Ranking minibinder variants against a CRM domain protein

The target is a CRM domain-containing protein from Thermoprotei, possibly a single domain of it: MSKKLKELKKYCQQRKPDVRIGKAGISEGILKEIDRRLEEQGIVKVKILKAAFNVEKKDRFQIAKEVAEKLGAVLVEVRGKTFTVYREKRARRKNLKPVRE

The starting design is a minibinder of 91 residues: MSEEERQRRVVRRFRRVMKKLNPKYSDEEIDGLYFRAFYELRKLTGDPEIASESAKIIAFAEASNGVEDEALFEAAVAEERALEAAEEAEQ

Co-folded model of the target and the binder:
């Protein structure tokens, strides 16, 4: 395991989830929230609430994989009803548009 | 050690653990699940260690067929990590 990933996962293991997926399921809103946090900190811990399972009709791995794929992130942990995604932040000059398309 | 040799060690550990999780998979099926994910994730991340970690999770999930005892899955992941750590200590 790379030194960077090992440190990020250790930091993430003992903290509360950053984001929760609830009755709206894998919505555009939750994906934008996770995307924003990935841009800020590179790693995001997500909790899947019971309502999300009922709405999505998917297990925890299907939900985690779909979220990671939709955000161009990698799935680096699944534990209980939480999962963790990682995405390397792109280098960007401050005071410029961060995204072109 | 070459990257090819490193990946062979990863998949050898993964086979042992996967067979405990789902014993009906052959070595060839396990390798296929792992490497298919690994190469896509390597292209995405540019980092073979991150790609390998994620590929193991994806392959475990696919082999469990989406419905798996949570405790059994987490035990399998913990065992693979323990085997990896033991191999690193022996090098």
């Amino acid at each position: 395991m790379s030194k960077k990933l090992k440190e990020l996962k250790k930091y993430c293991q003992q903290r509360k989830p950053d984001v929760r997926i609830g009755k709206a399921g894998i919505s555009e809103g939750i994906l934008k929230e996770i995307d924003r946090r990935l841009e800020e900190q590179g790693i995001v811990k997500v909790k899947i609430l019971k309502a999300a399972f009922n709405v999505e009709k998917k297990d925890r791995f299907q939900i985690a994989k779909e979220v990671a794929e939709k955000l161009g992130a990698v799935l680096v942990e699944v534990r209980g009803k939480t999962f963790t995604v990682y995405r390397e932040k792109r280098a960007r000059r401050k005071n410029l548009k961060p995204v072109r398309e | 050690m070459s990257e090819e040799e490193r990946q062979r060690r990863v998949v050898r550990r993964f086979r042992r653990v996967m067979k405990k999780l789902n014993p009906k998979y052959s070595d060839e099926e396990i390798d296929g699940l792992y490497f298919r994910a690994f190469y896509e994730l390597r292209k995405l991340t540019g980092d073979p260690e991150i790609a390998s970690e994620s590929a193991k999770i994806i392959a475990f999930a696919e082999a469990s067929n989406g419905v798996e005892d949570e405790a059994l899955f987490e035990a399998a992941v913990a065992e693979e990590r323990a085997l990896e750590a033991a191999e690193e200590a022996e090098q």

The site combines the target's strand residues Val74 to Arg79 with two helical stretches, one carrying Leu5 and Lys9, the other Arg60, Phe61 and Lys65. It offers nonpolar side chains and accessible backbone among several positive charges. The binder lays helix 3 across this surface, supported by helices 2 and 4.

Every structure and outcome here is computed rather than measured, so each is at best a plausible estimate. Each step edits the template, meaning the best design so far.

1. If I58M/N65K were adopted, would it be worth keeping? Prediction: Yes, binding improves with it. In binder helix 3, Ile58 has no lasting contact with the target, whereas the longer Met58 lies against target Lys65 and Glu69. In the following loop, the binder's new Lys65 only grazes target Gln62, where Asn65 had no regular partner. The binder also shifts, bringing its Ile57 and Phe60 against target Phe61 and losing the salt bridge from its Glu70 to target Lys81. Methionine's reach may help, but neither edit is tested alone. Both enter the template.

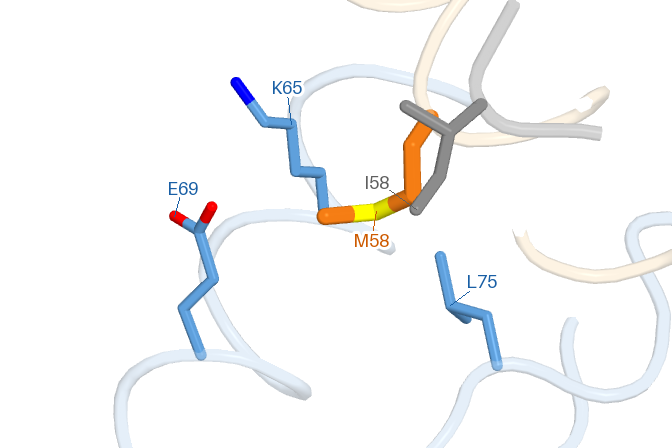
I58M is shown near target Lys65, Glu69 and Leu75, with the old side chain gray, the new one orange and the target's residues blue. Throughout, dashed lines are the polar contacts of just the one model drawn; the description keeps to bonds found in a majority of the models.

2. Does S54Y compromise binding? Prediction: Yes, severely. Binder Ser54, in helix 3, hydrogen-bonds to the backbone of target Leu75. With tyrosine there, the binder cannot be placed on the target with confidence. Both side chains carry a hydroxyl, but the ring probably needs more room than this close approach of helix and strand allows. The template keeps Ser54.

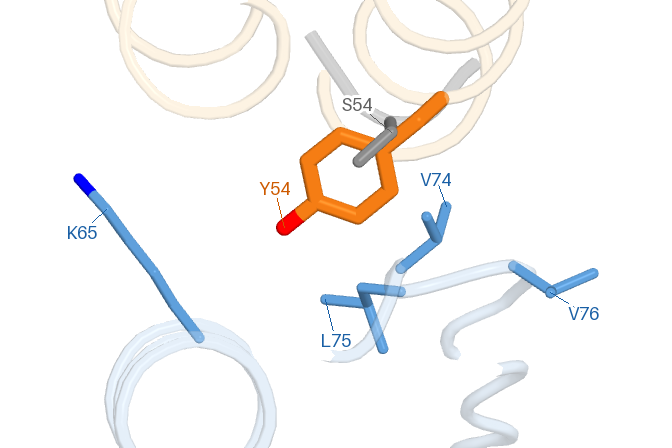
S54Y is shown with target Lys65, Val74, Leu75 and Val76.

3. Suppose A61K/K65F were introduced into the binder. What would happen to its binding? Prediction: It would probably weaken greatly. The binder's small Ala61, in helix 3, nestles against target Phe61 and Lys65, while its own Lys65 brushes target Gln62. The variant has no reliable bound arrangement. A long, positive side chain at binder position 61 may crowd the target helix, although the loop edit could also contribute. Neither is kept.

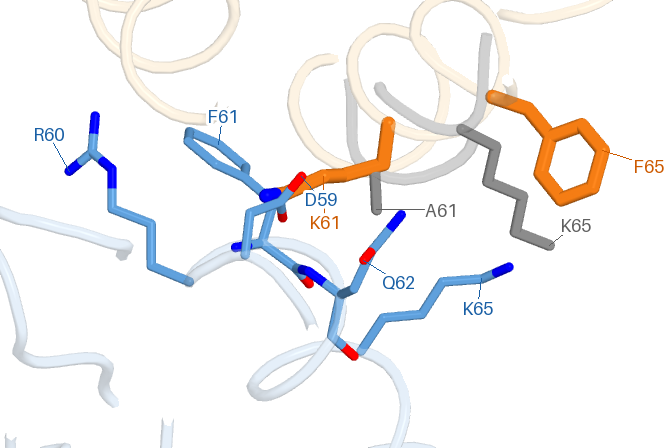
A61K/K65F is laid onto the template's pose beside target Asp59, Arg60, Phe61, Gln62 and Lys65.

4. How does the E62Q variant stack up against the template on binding? Prediction: Behind it. Binder Glu62, in helix 3, forms a salt bridge with target Lys65. Glutamine is similar in size but neutral, and holds no steady contact. Other contacts rearrange, with binder Ile57 exchanging target Phe61 and Val78 for Val76. The simplest reading is that the negative charge matters here, and Glu62 stays.

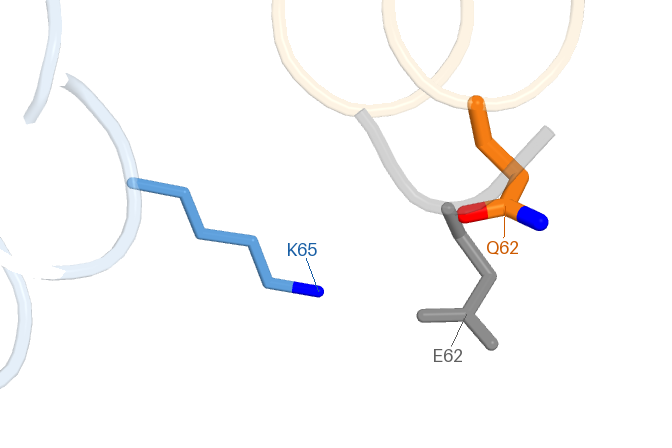
E62Q is shown beside target Lys65.

5. Up, down or flat: how does S54F/A61R affect binding? Prediction: Down, by a wide margin. In the template, Ser54 bonds to the backbone of target Leu75, and Ala61 fits against target Phe61 and Lys65. Enlarging both helix 3 residues leaves no trustworthy model of the complex. Crowding is a likely cause, as in steps 2 and 3, though each edit's share is unknown. The template is unchanged.

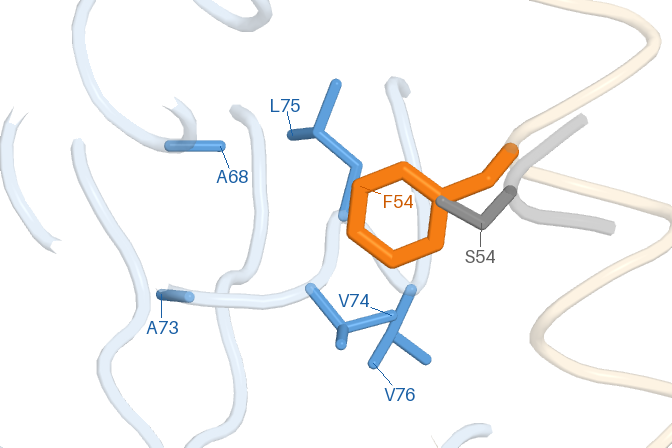
S54F is laid onto the template's pose among target Ala68, Ala73, Val74, Leu75 and Val76.

6. If E53F were adopted, would it be worth keeping? Prediction: Yes, binding improves. Binder Glu53, in helix 3, rests against target Leu5 and Lys9 and forms a salt bridge with the lysine. Phe53 gives up that bridge but still touches both residues and reaches target Val76 as well. Nearby, binder Met58 gains target Leu75. The charge pair appears dispensable, and a side chain that also engages the target's strand may serve better. Phe53 joins the template.

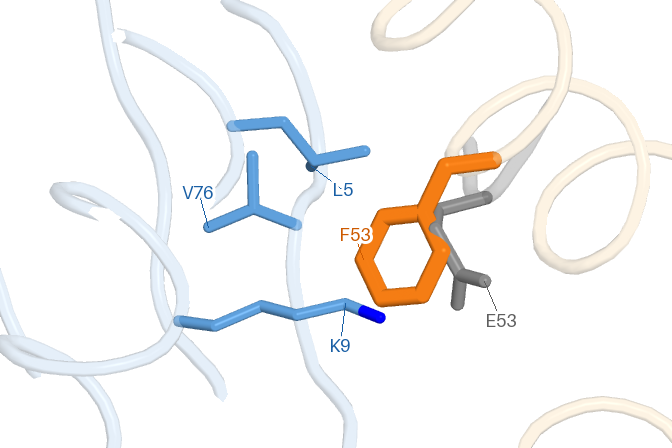
E53F is shown with target Leu5, Lys9 and Val76.

7. Does I57Q compromise binding? Prediction: Yes, badly. Binder Ile57, in the middle of helix 3, contacts target Phe61, Leu75 and Val76. In this variant Gln57 lies against target Leu75 and Glu77, and the binder's Lys65 loses its contact with target Gln62. The likely cost is that nonpolar packing gives way to an amide that, in this model, makes no hydrogen bond to the target in return. The template stays as it is.

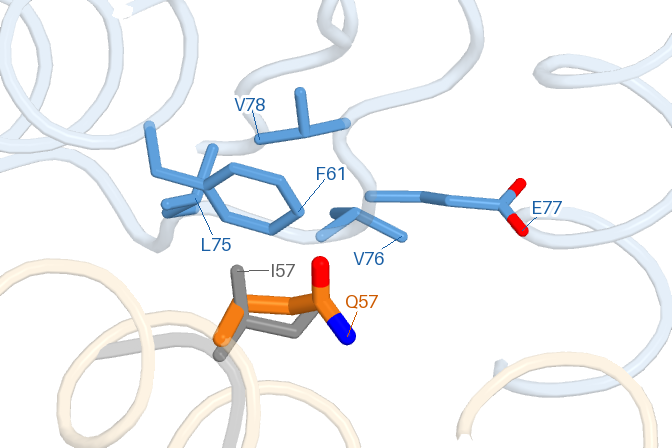
I57Q is shown with target Phe61, Leu75, Val76, Glu77 and Val78.

8. Suppose I57Q/A63V were introduced. What would happen to binding? Prediction: It would likely improve. Where binder Ile57 touched target Phe61, Leu75 and Val76, Gln57 now meets target Phe61 and Glu77 and hydrogen-bonds to the backbone of Val76 and Val78. An amide can both donate and accept hydrogen bonds, which suits an exposed strand. The only difference from step 7 is A63V, also in helix 3, yet neither Ala63 nor Val63 has a steady target contact. Valine may adjust how the helix sits, but the contacts do not show how. The edits are carried forward together.

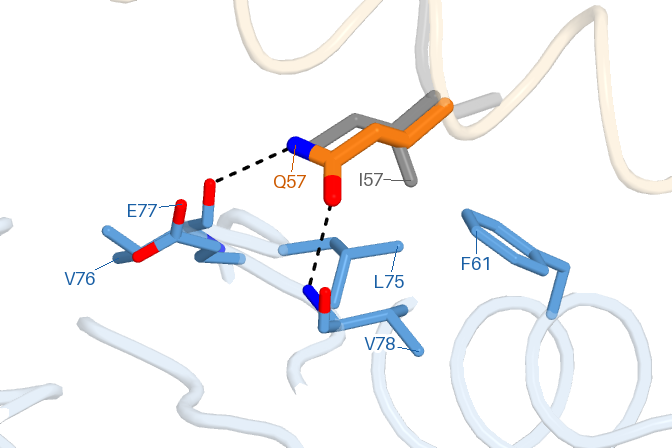
I57Q in this paired variant is shown with target Phe61 and Leu75 through Val78.

9. How does E62W/R81Y stack up against the template on binding? Prediction: Far behind it. Binder Trp62 only skims target Lys65, where Glu62 made a salt bridge. In helix 4, Tyr81 replaces an arginine close to the like-charged target Arg79 and hydrogen-bonds to target Glu77. That looks helpful locally, but the binder moves, and its Gln57 loses target Phe61 and the backbone bond to Val76. The missing bridge echoes step 4, though either edit could drive the movement. Both are dropped.

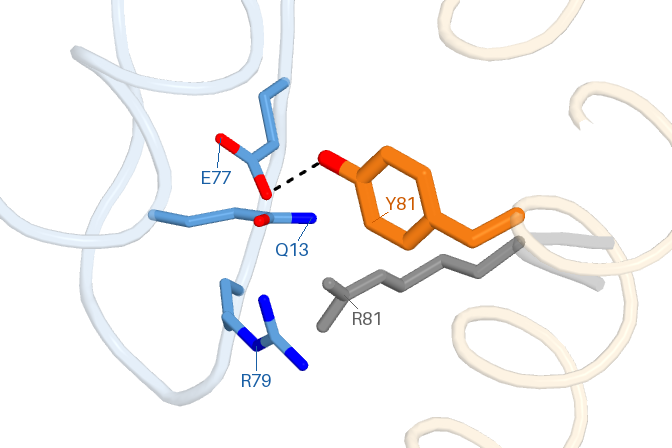
R81Y is shown with target Gln13, Glu77 and Arg79, the old binder laid onto the new pose.

10. Up, down or flat: how does M58Q/F60M affect binding? Prediction: Sharply down. In helix 3, Met58 lies against target Lys65, Glu69 and Leu75, and Phe60 against target Phe61. Gln58 trades its packing for a hydrogen bond to the backbone of target Leu75, while Met60 finds no lasting partner. The binder shifts, and its Thr45 parts from target Val74. The new bond apparently cannot repay the lost packing, and neither edit is kept.

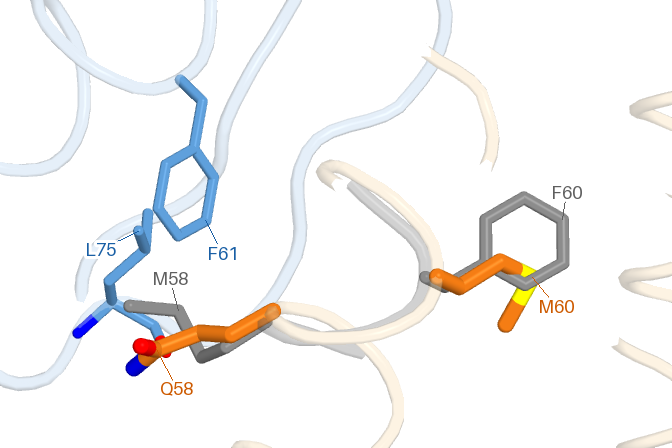
M58Q/F60M is shown with target Phe61 and Leu75, the old binder laid onto the new pose.

11. If D31F/F60E were adopted, would it be worth keeping? Prediction: No, binding declines steeply. Binder position 31, in helix 2, has no steady target contact before or after. Glu60 loses the contact that Phe60 made with target Phe61, and as the binder shifts, its Gln57 leaves that ring too. A carboxylate is probably a poor substitute for an aromatic partner, although D31F could act indirectly. The template stands.

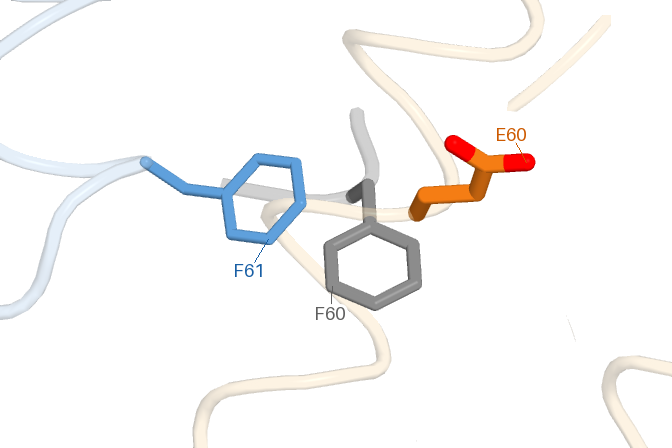
F60E is shown beside target Phe61.

12. Does E84P compromise binding? Prediction: Yes, heavily. Neither Glu84 nor Pro84, in binder helix 4, holds a contact with the target. Farther along the binder, however, Glu88 loses its salt bridge to target Lys9, and Gln91 its hydrogen bond to the backbone of target Met1. Proline lacks the backbone hydrogen that a helix relies on, so it may bend or fray this end of the binder. Glu84 stays.

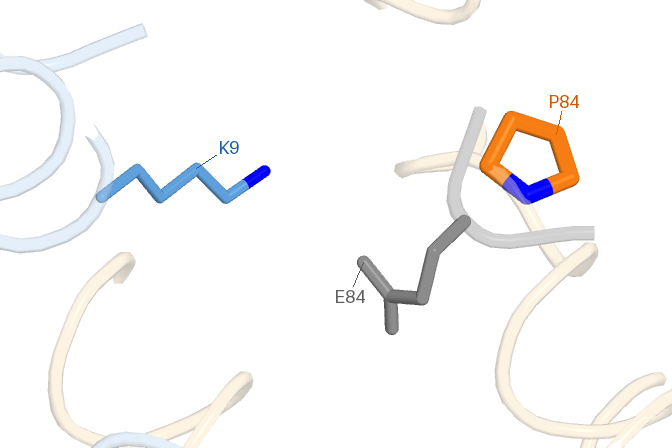
E84P is shown with target Lys9.

13. Suppose R36D/F60L were introduced. What would happen to binding? Prediction: It would probably become much weaker. Binder position 36, in helix 2, has no regular target partner with either charge. Leu60 is nonpolar but fails to keep Phe60's contact with target Phe61, and the binder shifts, separating its Ile50 from target Leu5. With steps 10 and 11, this suggests that the ring's size and shape matter, though each test includes a second edit. Neither edit is retained.

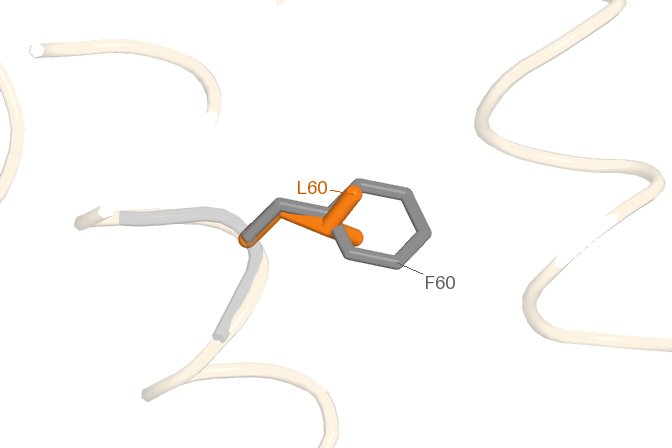
F60L is shown with the old binder laid onto the new pose and no target residue close enough to draw.

14. How does F53R/E74D stack up against the template on binding? Prediction: Behind it. Binder Arg53 still touches target Leu5 and Lys9, but loses Val76 and Glu77 and brings a positive charge near that lysine. In helix 4, Glu74 forms a salt bridge with target Arg60 that Asp74 does not, presumably because it is shorter. Either change could account for the decline, and both are set aside.

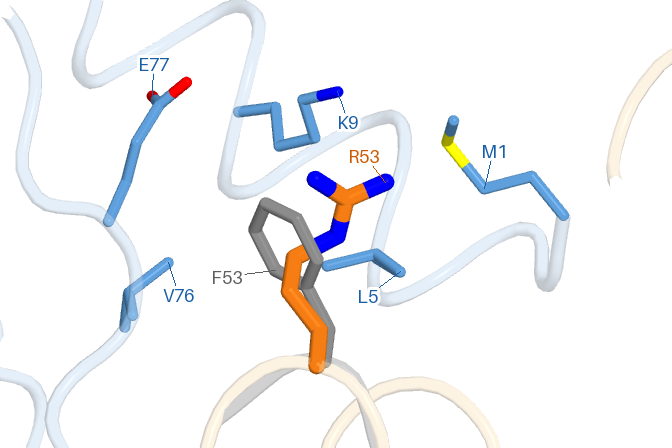
F53R is shown with target Met1, Leu5, Lys9, Val76 and Glu77.

15. Up, down or flat: how does E49F/A61L affect binding? Prediction: Far down. Early in helix 3, Glu49 contacts target Met1 and hydrogen-bonds to the backbone of target Ser2, while Ala61 sits against target Phe61, Gln62 and Lys65. No dependable placement emerges for the variant. Phenylalanine's side chain cannot make that bond, and leucine may be too bulky, as lysine and arginine seem to be at the same position. The template is unchanged.

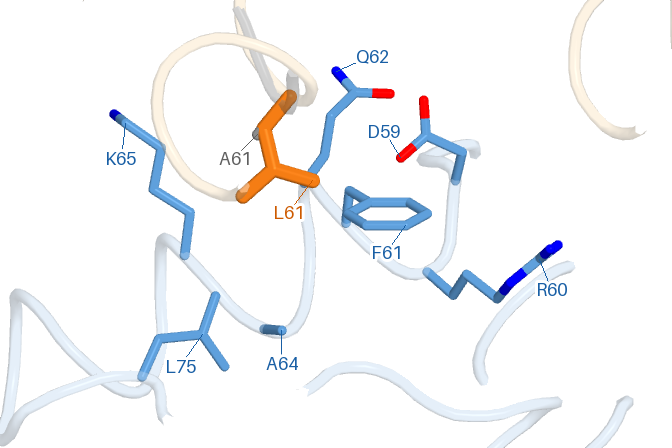
A61L is laid onto the template's pose among target residues including Phe61, Gln62, Ala64 and Lys65.

16. If F53K were adopted, would it be worth keeping? Prediction: Not especially; binding barely changes. Binder Lys53 gives up the ring's contacts with target Leu5, Lys9 and Val76 and sits near the like charge of Lys9, but it forms a salt bridge with target Glu77. The gain and losses seem to balance, suggesting that this position can engage the strand through either packing or charge. The template keeps Phe53.

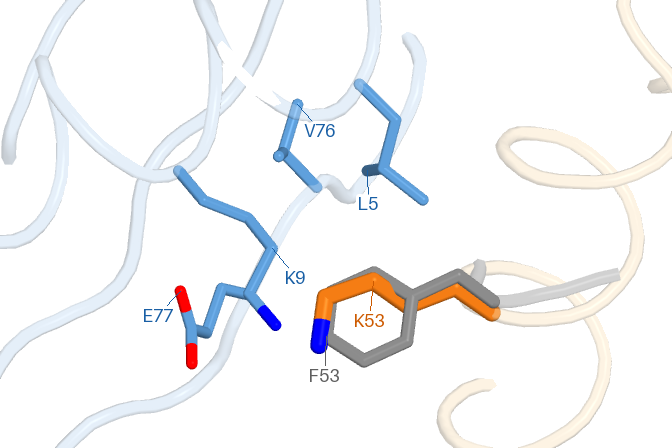
F53K is shown with target Leu5, Lys9, Val76 and Glu77.

The best design overall is the template from step 8, which carries E53F/I57Q/I58M/A63V/N65K. It is predicted to bind far better than the starting design, and its interface is modelled with confidence.

Its sequence is: MSEEERQRRVVRRFRRVMKKLNPKYSDEEIDGLYFRAFYELRKLTGDPEIASFSAKQMAFAEVSKGVEDEALFEAAVAEERALEAAEEAEQ

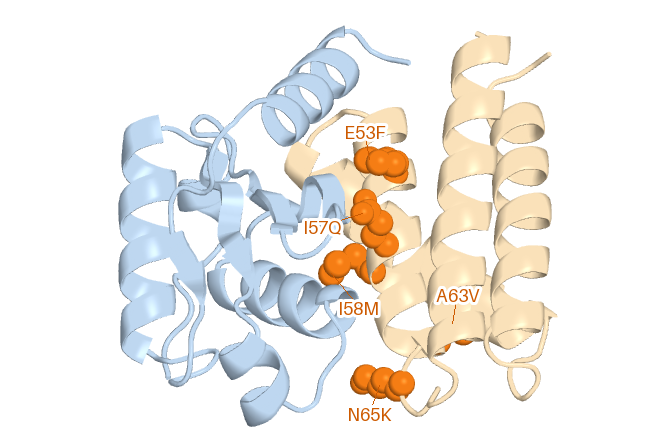
The whole final complex is shown with the target pale blue, the binder pale orange and the side chains that differ from the start as orange spheres.

What does this target want from a binder? The predictions favor a helix lying close along the target's strand, with Ser54 and Gln57 hydrogen-bonding to the backbone of target Leu75, Val76 and Val78. Gln57 is favored only alongside Val63. Around that center, they favor an aromatic Phe60 against target Phe61, a small Ala61, a long nonpolar Met58 (tested together with the binder's Lys65) and a negative Glu62 facing target Lys65. Binder position 53 does about equally well with phenylalanine or lysine, and Glu74 appears to supply the length needed to reach target Arg60.

The predictions argue against bulky side chains at binder positions 54 and 61, removing the ring at 60 or the charge at 62, and proline at 84 in helix 4. The advice for positions 60, 61 and 74 is less certain, because it rests entirely on paired edits.